The target is Non-specific lipid-transfer protein AP10-like, from Myrtoideae.

Target sequence: MGSTTSNRQLAAKVLFFLIIMFMSSNPANSITCQDALKVILPCGPFALGTVPPPPSAACCSGAHTLASMADSTEARRTLCQCYKDIPPSVGIKPERVQQIPQYCKVDVTIPTDPHVDCSSIP

Starting binder, a 92-residue minibinder: SVKTLMFLIAMALMGAVQTNDPEQQEKLKKTIKKKLKVLFKYFKEEEGMTPEQFKNEFAKWLYEQLKDHISEEELERVIELFKELFEEVAQQ

Structure prediction before any mutation:
């Protein structure tokens, strides 16, 4: 009784979570854009220019985690493509994104050219 | 993908709550509503979700994603803004 809601509400909750979980489940040996976005989610306001520098501690923690995920050529190329695929209408400012490694002391290079060929990333 | 869209909406919501620029805020709100329309259409067509079910589940998802990254005050504002914008979308 206390452990169950109406069958329809429970089914909707379970279905919503299963859809999210299944879309999050990827082969163990590859990273996805969703994994990257989840990790750098706190960088959103800084990258949008809605808060002044510096990036938050949560943003920098995410940047370090993302850098550790970018430990192979394939991972770095996937992340390059994820960045390119963000629609301009979202309003991400490339100059803000480029500042994140310096502010957070992360040793990475983020492509500045929107026409970069991600397959050329070492 | 649907998950990528969800995370981009979450980022835009955080930005819209935090900006002091009314023009930037309105631009973000318009972008968020456009993307929420696409996202809700997916869950309605693929899973049969009602607007009320989507609103409740996406708010719960936002809470789970953001609770460890932003203050409780900011999180409440993000969720409130989401609900406001989605109700506008659902009325159309």
């Amino acid at each position: 009784m206390g452990s169950t809601t109406s069958n329809r509400q429970l089914a909707a909750k379970v279905l919503f979570f299963l859809i999210i979980m299944f879309m999050s489940s990827n082969p163990a040996n590859s990273i996805t854009c969703q994994d990257a976005l989840k990790v750098i989610l706190p960088c959103g306001p800084f990258a949008l220019g809605t808060v002044p520098p510096p990036p938050s501690a949560a943003c920098c923690s995410g940047a370090h985690t993302l850098a550790s995920m970018a430990d192979s050529t394939e991972a770095r190329r996937t992340l390059c493509q994820c960045y390119k695929d963000i629609p301009p209408s979202v309003g991400i400012k490339p100059e803000r994104v480029q500042q994140i490694p310096q502010y957070c002391k992360v040793d990475v290079t983020i492509p500045t050219d929107p026409h970069v060929d991600c397959s050329s990333i070492p | 993908s649907v998950k990528t869209l969800m995370f981009l909406i979450a980022m835009a919501l955080m930005g819209a709550v935090q900006t002091n620029d009314p023009e930037q805020q309105e631009k973000l709100k318009k972008t968020i509503k456009k993307k929420l329309k696409v996202l809700f259409k997916y869950f309605k067509e693929e899973e049969g979700m009602t607007p009320e079910q989507f609103k409740n589940e996406f708010a719960k998802w936002l809470y789970e994603q953001l609770k460890d990254h932003i203050s409780e005050e900011e999180l409440e504002r993000v969720i409130e803004l989401f609900k406001e914008l989605f109700e506008e979308v659902a009325q159309q």

Everything said here about structure and binding is computed; none of it has been measured.

## Mutant 1: Ala12Tyr

Status of Ala12Tyr: predicted affinity is retained from the baseline, which here is the starting binder, so the replacement isn't carried forward. Ala12 is in the binder's first helix and makes only light contact with the target's Leu48. The tyrosine sits firmly against Leu48, and its side chain hydrogen-bonds to the backbone of the target's Val90. Nearby, binder Leu8 picks up Val90 and Ala10 picks up Leu41, but Met11 loses Ile40, Gln18 loses Val51, and Gln24 loses its hydrogen bond to the backbone of Leu48. My inference is that the larger aromatic side chain gains about as much locally as the rest of the interface gives up.

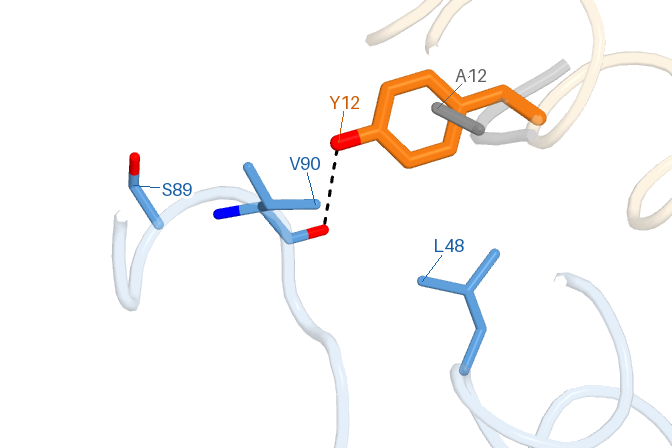
Close-up of Ala12Tyr with target residues Leu48, Ser89 and Val90; the old side chain is gray, the new one orange and the target's residues blue. Throughout, dashed lines are the polar contacts of just the one model drawn; only those that persist from model to model count as bonds in the text.

## Mutant 2: Lys35Arg

As for Lys35Arg, the binder is predicted to end up binding about as well as before, and the baseline is still the starting binder. Lys35 is in the second helix, where it just grazes the target's Pro87 and Ser89. Arginine does visibly more: it lies against Pro87 and hydrogen-bonds to Ser89. Binder residues Gln24 and Leu28 also gain contacts, with Thr50 and Leu48. On paper that looks like an upgrade, yet the prediction doesn't move. The replacement keeps the positive charge, so one possible reading is that the charge has little to pair with here and the extra contacts don't make up for it.

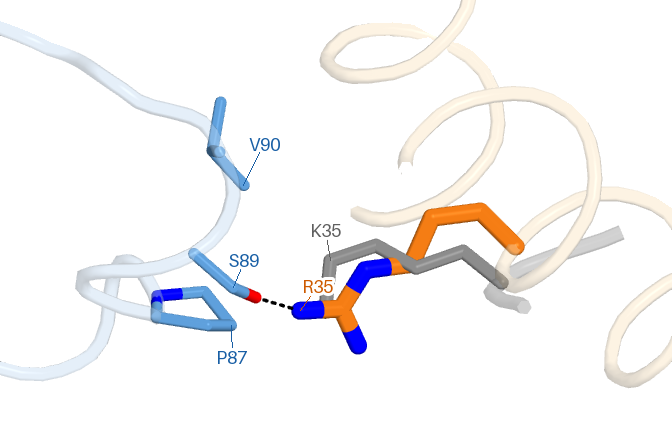
Close-up of Lys35Arg with target residues Pro87, Ser89 and Val90.

## Mutant 3: Lys35Gln

When you put Lys35Gln into the binder, predicted affinity for the target rises, and this version becomes the new baseline. It's the same second-helix position, but now the side chain is neutral and shorter. Gln35 itself does very little, with only a light touch on the target's Val90. Elsewhere, binder Leu8 now reaches Val90 and Gln24 reaches Thr50, while Thr31 loses its hydrogen bond to the backbone of Ser89. Compare this with the arginine: more contact with the charge kept changes nothing, while less contact with the charge removed helps. That fits the idea that a positive charge is unhelpful beside Pro87, Ser89 and Val90, though it remains an inference.

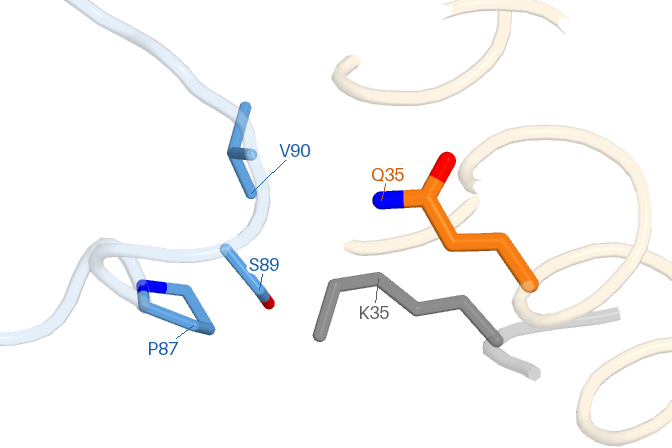
Close-up of Lys35Gln with target residues Pro87, Ser89 and Val90.

## Mutant 4: Leu8Ala

Due to Leu8Ala, the interaction is predicted to be undermined, so the baseline keeps its leucine. Leu8 is in the first helix, against the target's Val90. Alanine still reaches Val90, and there are even gains around it: binder Thr4 meets Asp85 and Ile86, and Thr31 recovers its hydrogen bond to the backbone of Ser89. Despite those, the prediction drops. The likely reason is size, since alanine offers much less greasy surface to Val90 than leucine does.

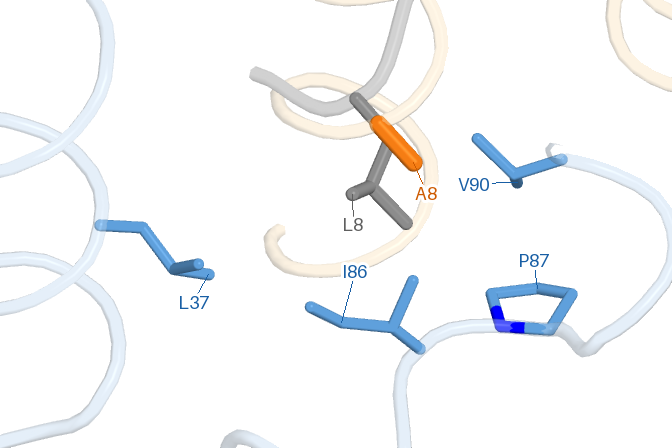
Close-up of Leu8Ala with target residues Leu37, Ile86, Pro87 and Val90.

## Mutant 5: Gln24His

Status of Gln24His: predicted affinity is improved over the baseline, and the histidine is carried forward alongside Gln35. Position 24 is in the second helix. Before the change, the glutamine side chain hydrogen-bonds to the backbone of the target's Leu48 and rests against Thr50. Afterwards, the histidine does exactly the same two jobs. The one listed difference is elsewhere, where binder Thr31 regains its hydrogen bond to the backbone of Ser89. The contacts at position 24 don't explain the gain, so take this one as an observation: histidine can replace glutamine here without giving up either contact.

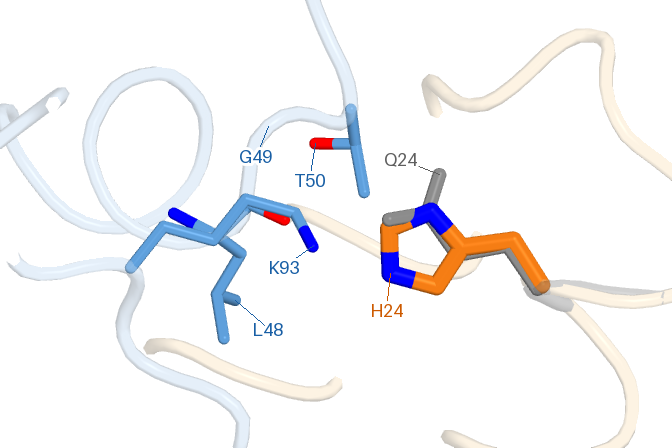
Close-up of Gln24His, with the old binder laid onto the new pose and target residues Leu48, Gly49, Thr50 and Lys93.

## Mutant 6: Asn56Glu

As for Asn56Glu, the binder is expected to end up binding about as well as before, and it isn't adopted. Asn56 is in the third helix and has no lasting contact with the target. Neither does the glutamate that replaces it, and nothing else in the interface shifts. Adding a negative charge at a spot that doesn't engage the target would be expected to matter little, and that is what the model shows.

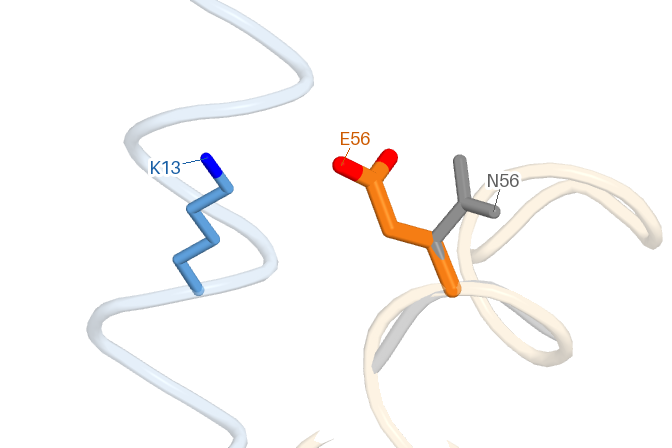
Close-up of Asn56Glu, with the old binder laid onto the new pose and target residue Lys13.

## Mutant 7: Leu28Thr

When you put Leu28Thr into the binder, predicted affinity for the target falls a long way, and the baseline stays put. Leu28 is in the second helix, sitting against the target's Leu48. Threonine is smaller and more polar; it loses Leu48 and contacts Thr50 instead. The damage spreads, too. Gln18 lets go of Val51, and both His24 and Thr31 lose their hydrogen bonds to the target's backbone, at Leu48 and Ser89. One new hydrogen bond, from the Thr19 side chain to the backbone of Thr50, doesn't compensate. The probable cause is the loss of a greasy leucine-to-leucine contact.

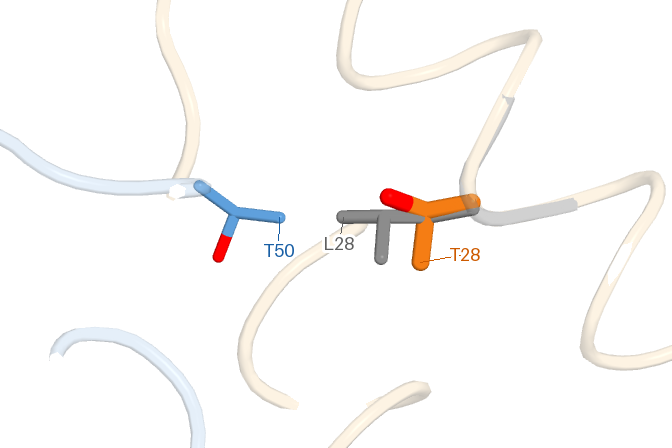
Close-up of Leu28Thr, with the old binder laid onto the new pose and target residue Thr50.

## Mutant 8: Phe7Glu

Due to Phe7Glu, the interaction is predicted to be severely undermined, and the phenylalanine stays in the baseline. Phe7 is in the first helix and covers the target's Leu37, Lys38 and Leu41. Glutamate keeps contact with Leu37 and Lys38 but loses Leu41, and His24 drops its hydrogen bond to the backbone of Leu48. You might hope that a negative charge next to Lys38 would pay its way. In the model it doesn't, presumably because a charged side chain is a poor partner for the two leucines that the aromatic ring was covering.

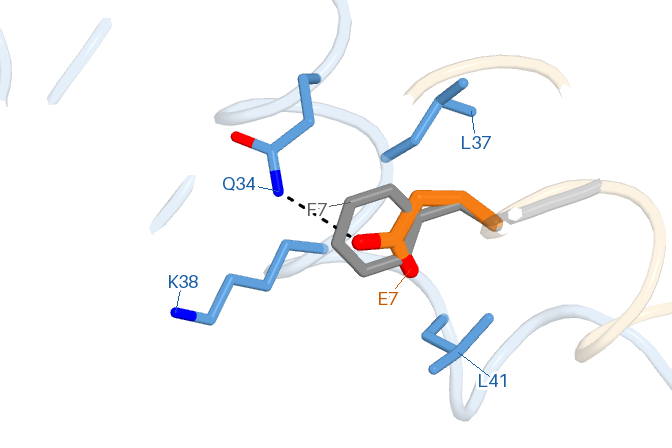
Close-up of Phe7Glu, with the old binder laid onto the new pose and target residues Gln34, Leu37, Lys38 and Leu41.

## Mutant 9: Lys3Pro

Status of Lys3Pro: predicted affinity is retained from the baseline, and the lysine is kept. Lys3 lies near the start of the first helix, against the target's Gln34. Proline holds on to Gln34 and adds Met23, with no other listed change. Proline is often disruptive inside a helix but is tolerated much better near the beginning of one, which may be why the model accepts it. The extra contact with Met23 brings no visible benefit.

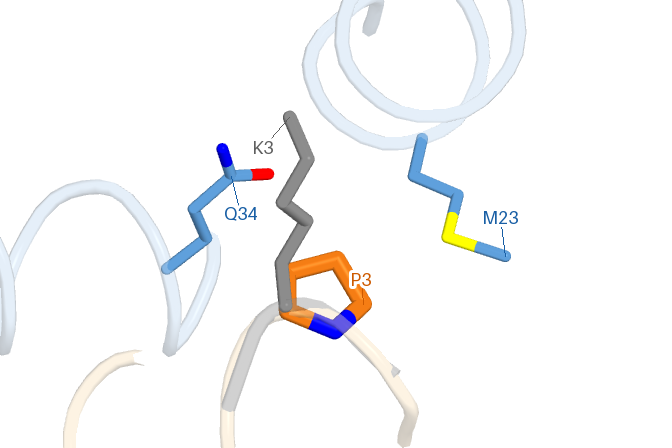
Close-up of Lys3Pro, with the old binder laid onto the new pose and target residues Met23 and Gln34.

## Mutant 10: Leu28Gln

As for Leu28Gln, the binder is predicted to end up binding worse, though the drop is smaller than with threonine at the same position. The baseline keeps Leu28. Glutamine is long enough to span a similar distance but is polar, and it too swaps Leu48 for Thr50. The same three contacts disappear as with threonine: Gln18 to Val51, His24 to the backbone of Leu48, and Thr31 to the backbone of Ser89. Binder Lys3 gains contact with Ile20 and hydrogen bonds to Ser24 and the backbone of Ile20, but that isn't enough. Two polar replacements have now failed here in the model, which suggests that the position needs a greasy side chain.

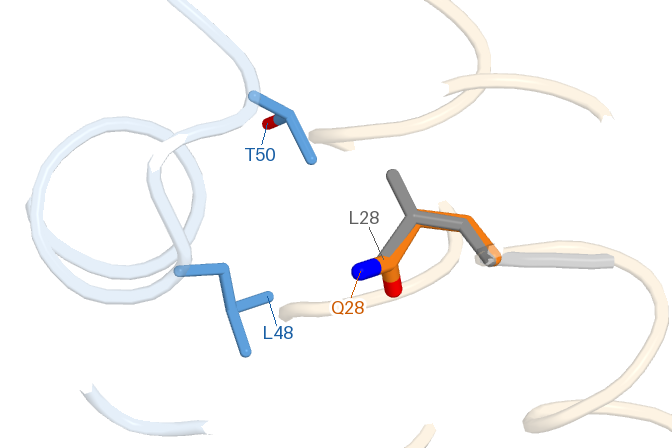
Close-up of Leu28Gln, with the old binder laid onto the new pose and target residues Leu48 and Thr50.

## Mutant 11: Gly15His

When you put Gly15His into the binder, predicted affinity for the target falls sharply, and the glycine remains. Gly15 is in the first helix, lightly touching the target's Pro45, Leu48 and Thr50. With histidine there, the model no longer settles on a binding arrangement it can trust, so there are no new contacts worth reading. The simplest inference is bulk: glycine has no side chain, and a histidine ring probably doesn't fit where the helix runs this close to the target.

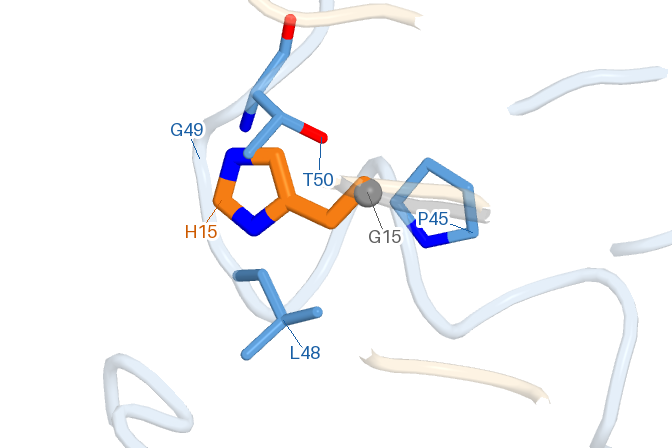
Close-up of Gly15His, with the variant laid onto the earlier design's pose and target residues Pro45, Leu48, Gly49 and Thr50.

## Mutant 12: Thr19Gly

Due to Thr19Gly, the interaction is predicted to be undisturbed overall, and the baseline doesn't change. Thr19 is in the loop after the first helix, resting against the target's Thr50. Glycine leaves only a faint contact there. Gln18 also loses Val51, and Thr31 loses its hydrogen bond to the backbone of Ser89. In return, the backbone of binder Gly15 hydrogen-bonds to Thr50. That new bond may offset the losses, and in any case the threonine side chain doesn't look essential.

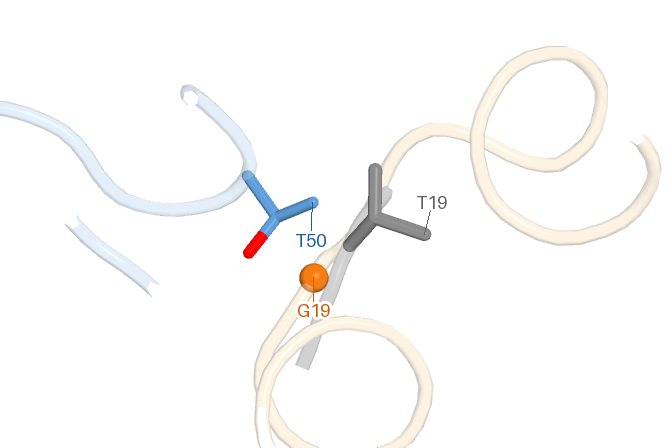
Close-up of Thr19Gly with target residue Thr50.

## Mutant 13: Leu8Tyr

Status of Leu8Tyr: predicted affinity is improved over the baseline, and the tyrosine is carried forward. This is the first-helix position where alanine did worse. Leucine touches only Val90, while tyrosine spreads over the target's Leu37, Ile86, Pro87 and Val90. Binder Thr4 also gains Gln34. The cost is His24's hydrogen bond to the backbone of Leu48, and the prediction improves anyway. Across the three residues tried here, the ranking follows size: alanine, then leucine, then tyrosine. A large aromatic side chain plausibly suits this mostly greasy patch because it covers more of it.

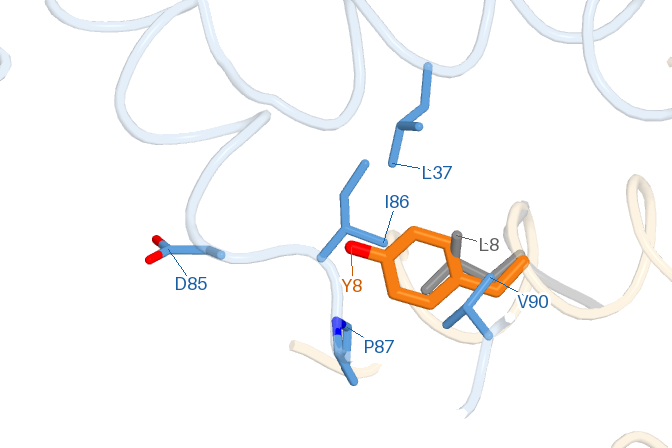
Close-up of Leu8Tyr, with the old binder laid onto the new pose and target residues Leu37, Asp85, Ile86, Pro87 and Val90.

## Mutant 14: Glu47Val

As for Glu47Val, the binder is modelled as binding about as well as before, so Glu47 stays. This residue is in the second helix, against the target's Leu15 and Ile19. You'd expect valine to like those greasy neighbors, but being shorter it keeps Leu15 and loses Ile19. Better-matched polarity and reduced reach may simply cancel out.

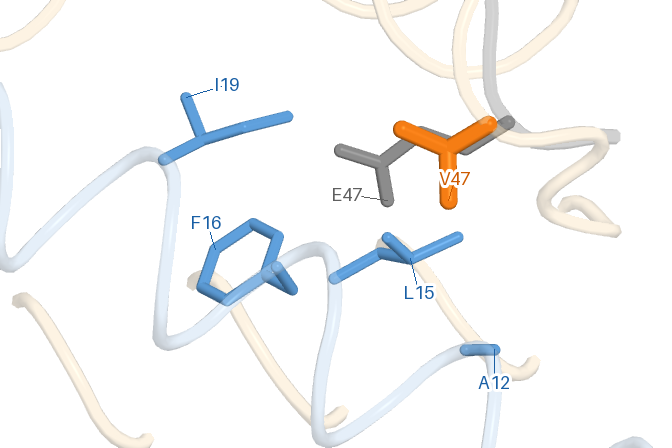
Close-up of Glu47Val with target residues Ala12, Leu15, Phe16 and Ile19.

## Mutant 15: Gln65His

When you put Gln65His into the binder, predicted affinity for the target holds, and the baseline is unchanged. Gln65 is in the third helix and only brushes the target's Lys38 and Leu41. Histidine makes a firmer contact with Lys38, and binder Phe7 gains Gln34. Neither shows up as better predicted binding. Lys38 is positively charged and histidine isn't an obvious partner for it, which may be why the added contact is worth so little.

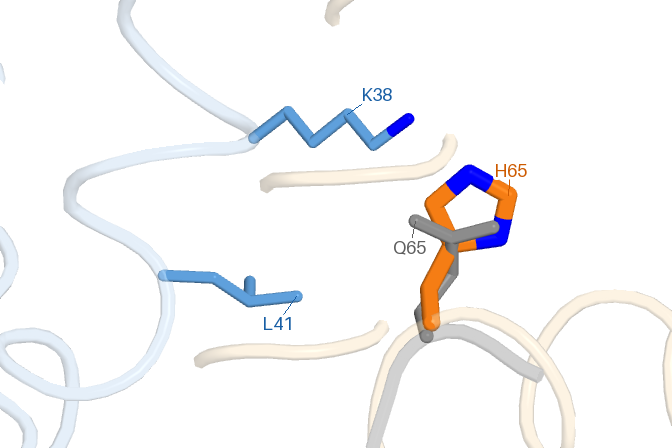
Close-up of Gln65His with target residues Lys38 and Leu41.

## Mutant 16: Glu47Lys

Due to Glu47Lys, the interaction is predicted to be undisturbed, and the glutamate is kept. The charge is reversed, and the lysine has no lasting contact with the target, so both Leu15 and Ile19 are lost at this position. Phe7 gains Gln34 elsewhere. Since valine and lysine both leave the prediction where it was, the contacts made by residue 47 seem to contribute little.

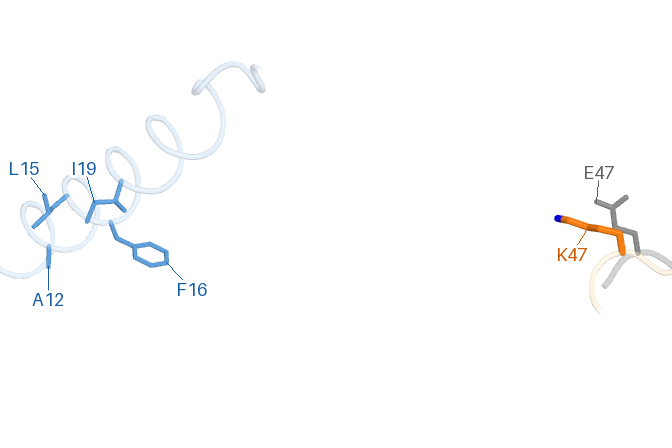
Close-up of Glu47Lys with target residues Ala12, Leu15, Phe16 and Ile19.

## The best design and what this target wants

The best design is the baseline left standing after the last mutant: the starting binder plus Lys35Gln, Gln24His and Leu8Tyr. It is predicted to bind far better than the start, and the model is confident about its interface.

Final binder: SVKTLMFYIAMALMGAVQTNDPEHQEKLKKTIKKQLKVLFKYFKEEEGMTPEQFKNEFAKWLYEQLKDHISEEELERVIELFKELFEEVAQQ

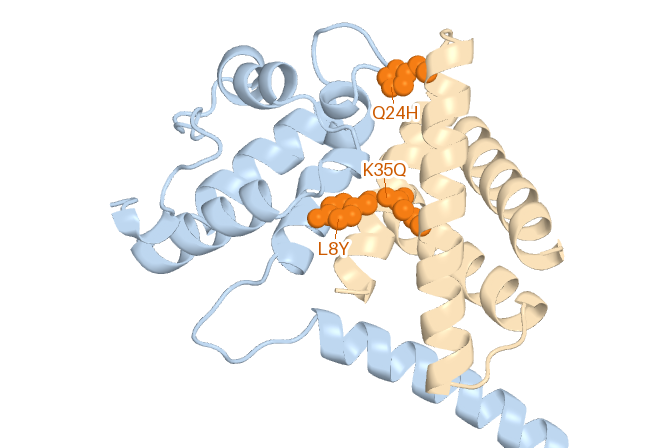
The whole final complex, with the target in pale blue, the binder in pale orange and the side chains that differ from the start as orange spheres.

The predictions favor a binder whose first helix lays greasy and aromatic side chains along the target. Position 7 wants to stay aromatic over Leu37, Lys38 and Leu41; glutamate, the only alternative tried, is very costly. Position 8 favors size, with tyrosine best against Leu37, Ile86, Pro87 and Val90. In the second helix, position 28 wants a greasy side chain such as leucine against Leu48, and both polar replacements do worse.

Position 35 favors neutral glutamine over either positively charged residue, even though glutamine touches less. Position 24 favors histidine over glutamine, for reasons the contacts don't reveal. Keep position 15 as glycine, because the one larger side chain tried there costs the model its confident arrangement.

Positions 3, 12, 19, 47, 56 and 65 look tolerant of the replacements tried, so they're weaker places to look for gains. And don't judge a replacement by its contacts alone: Ala12Tyr and Lys35Arg both add some at their own positions without improving the prediction.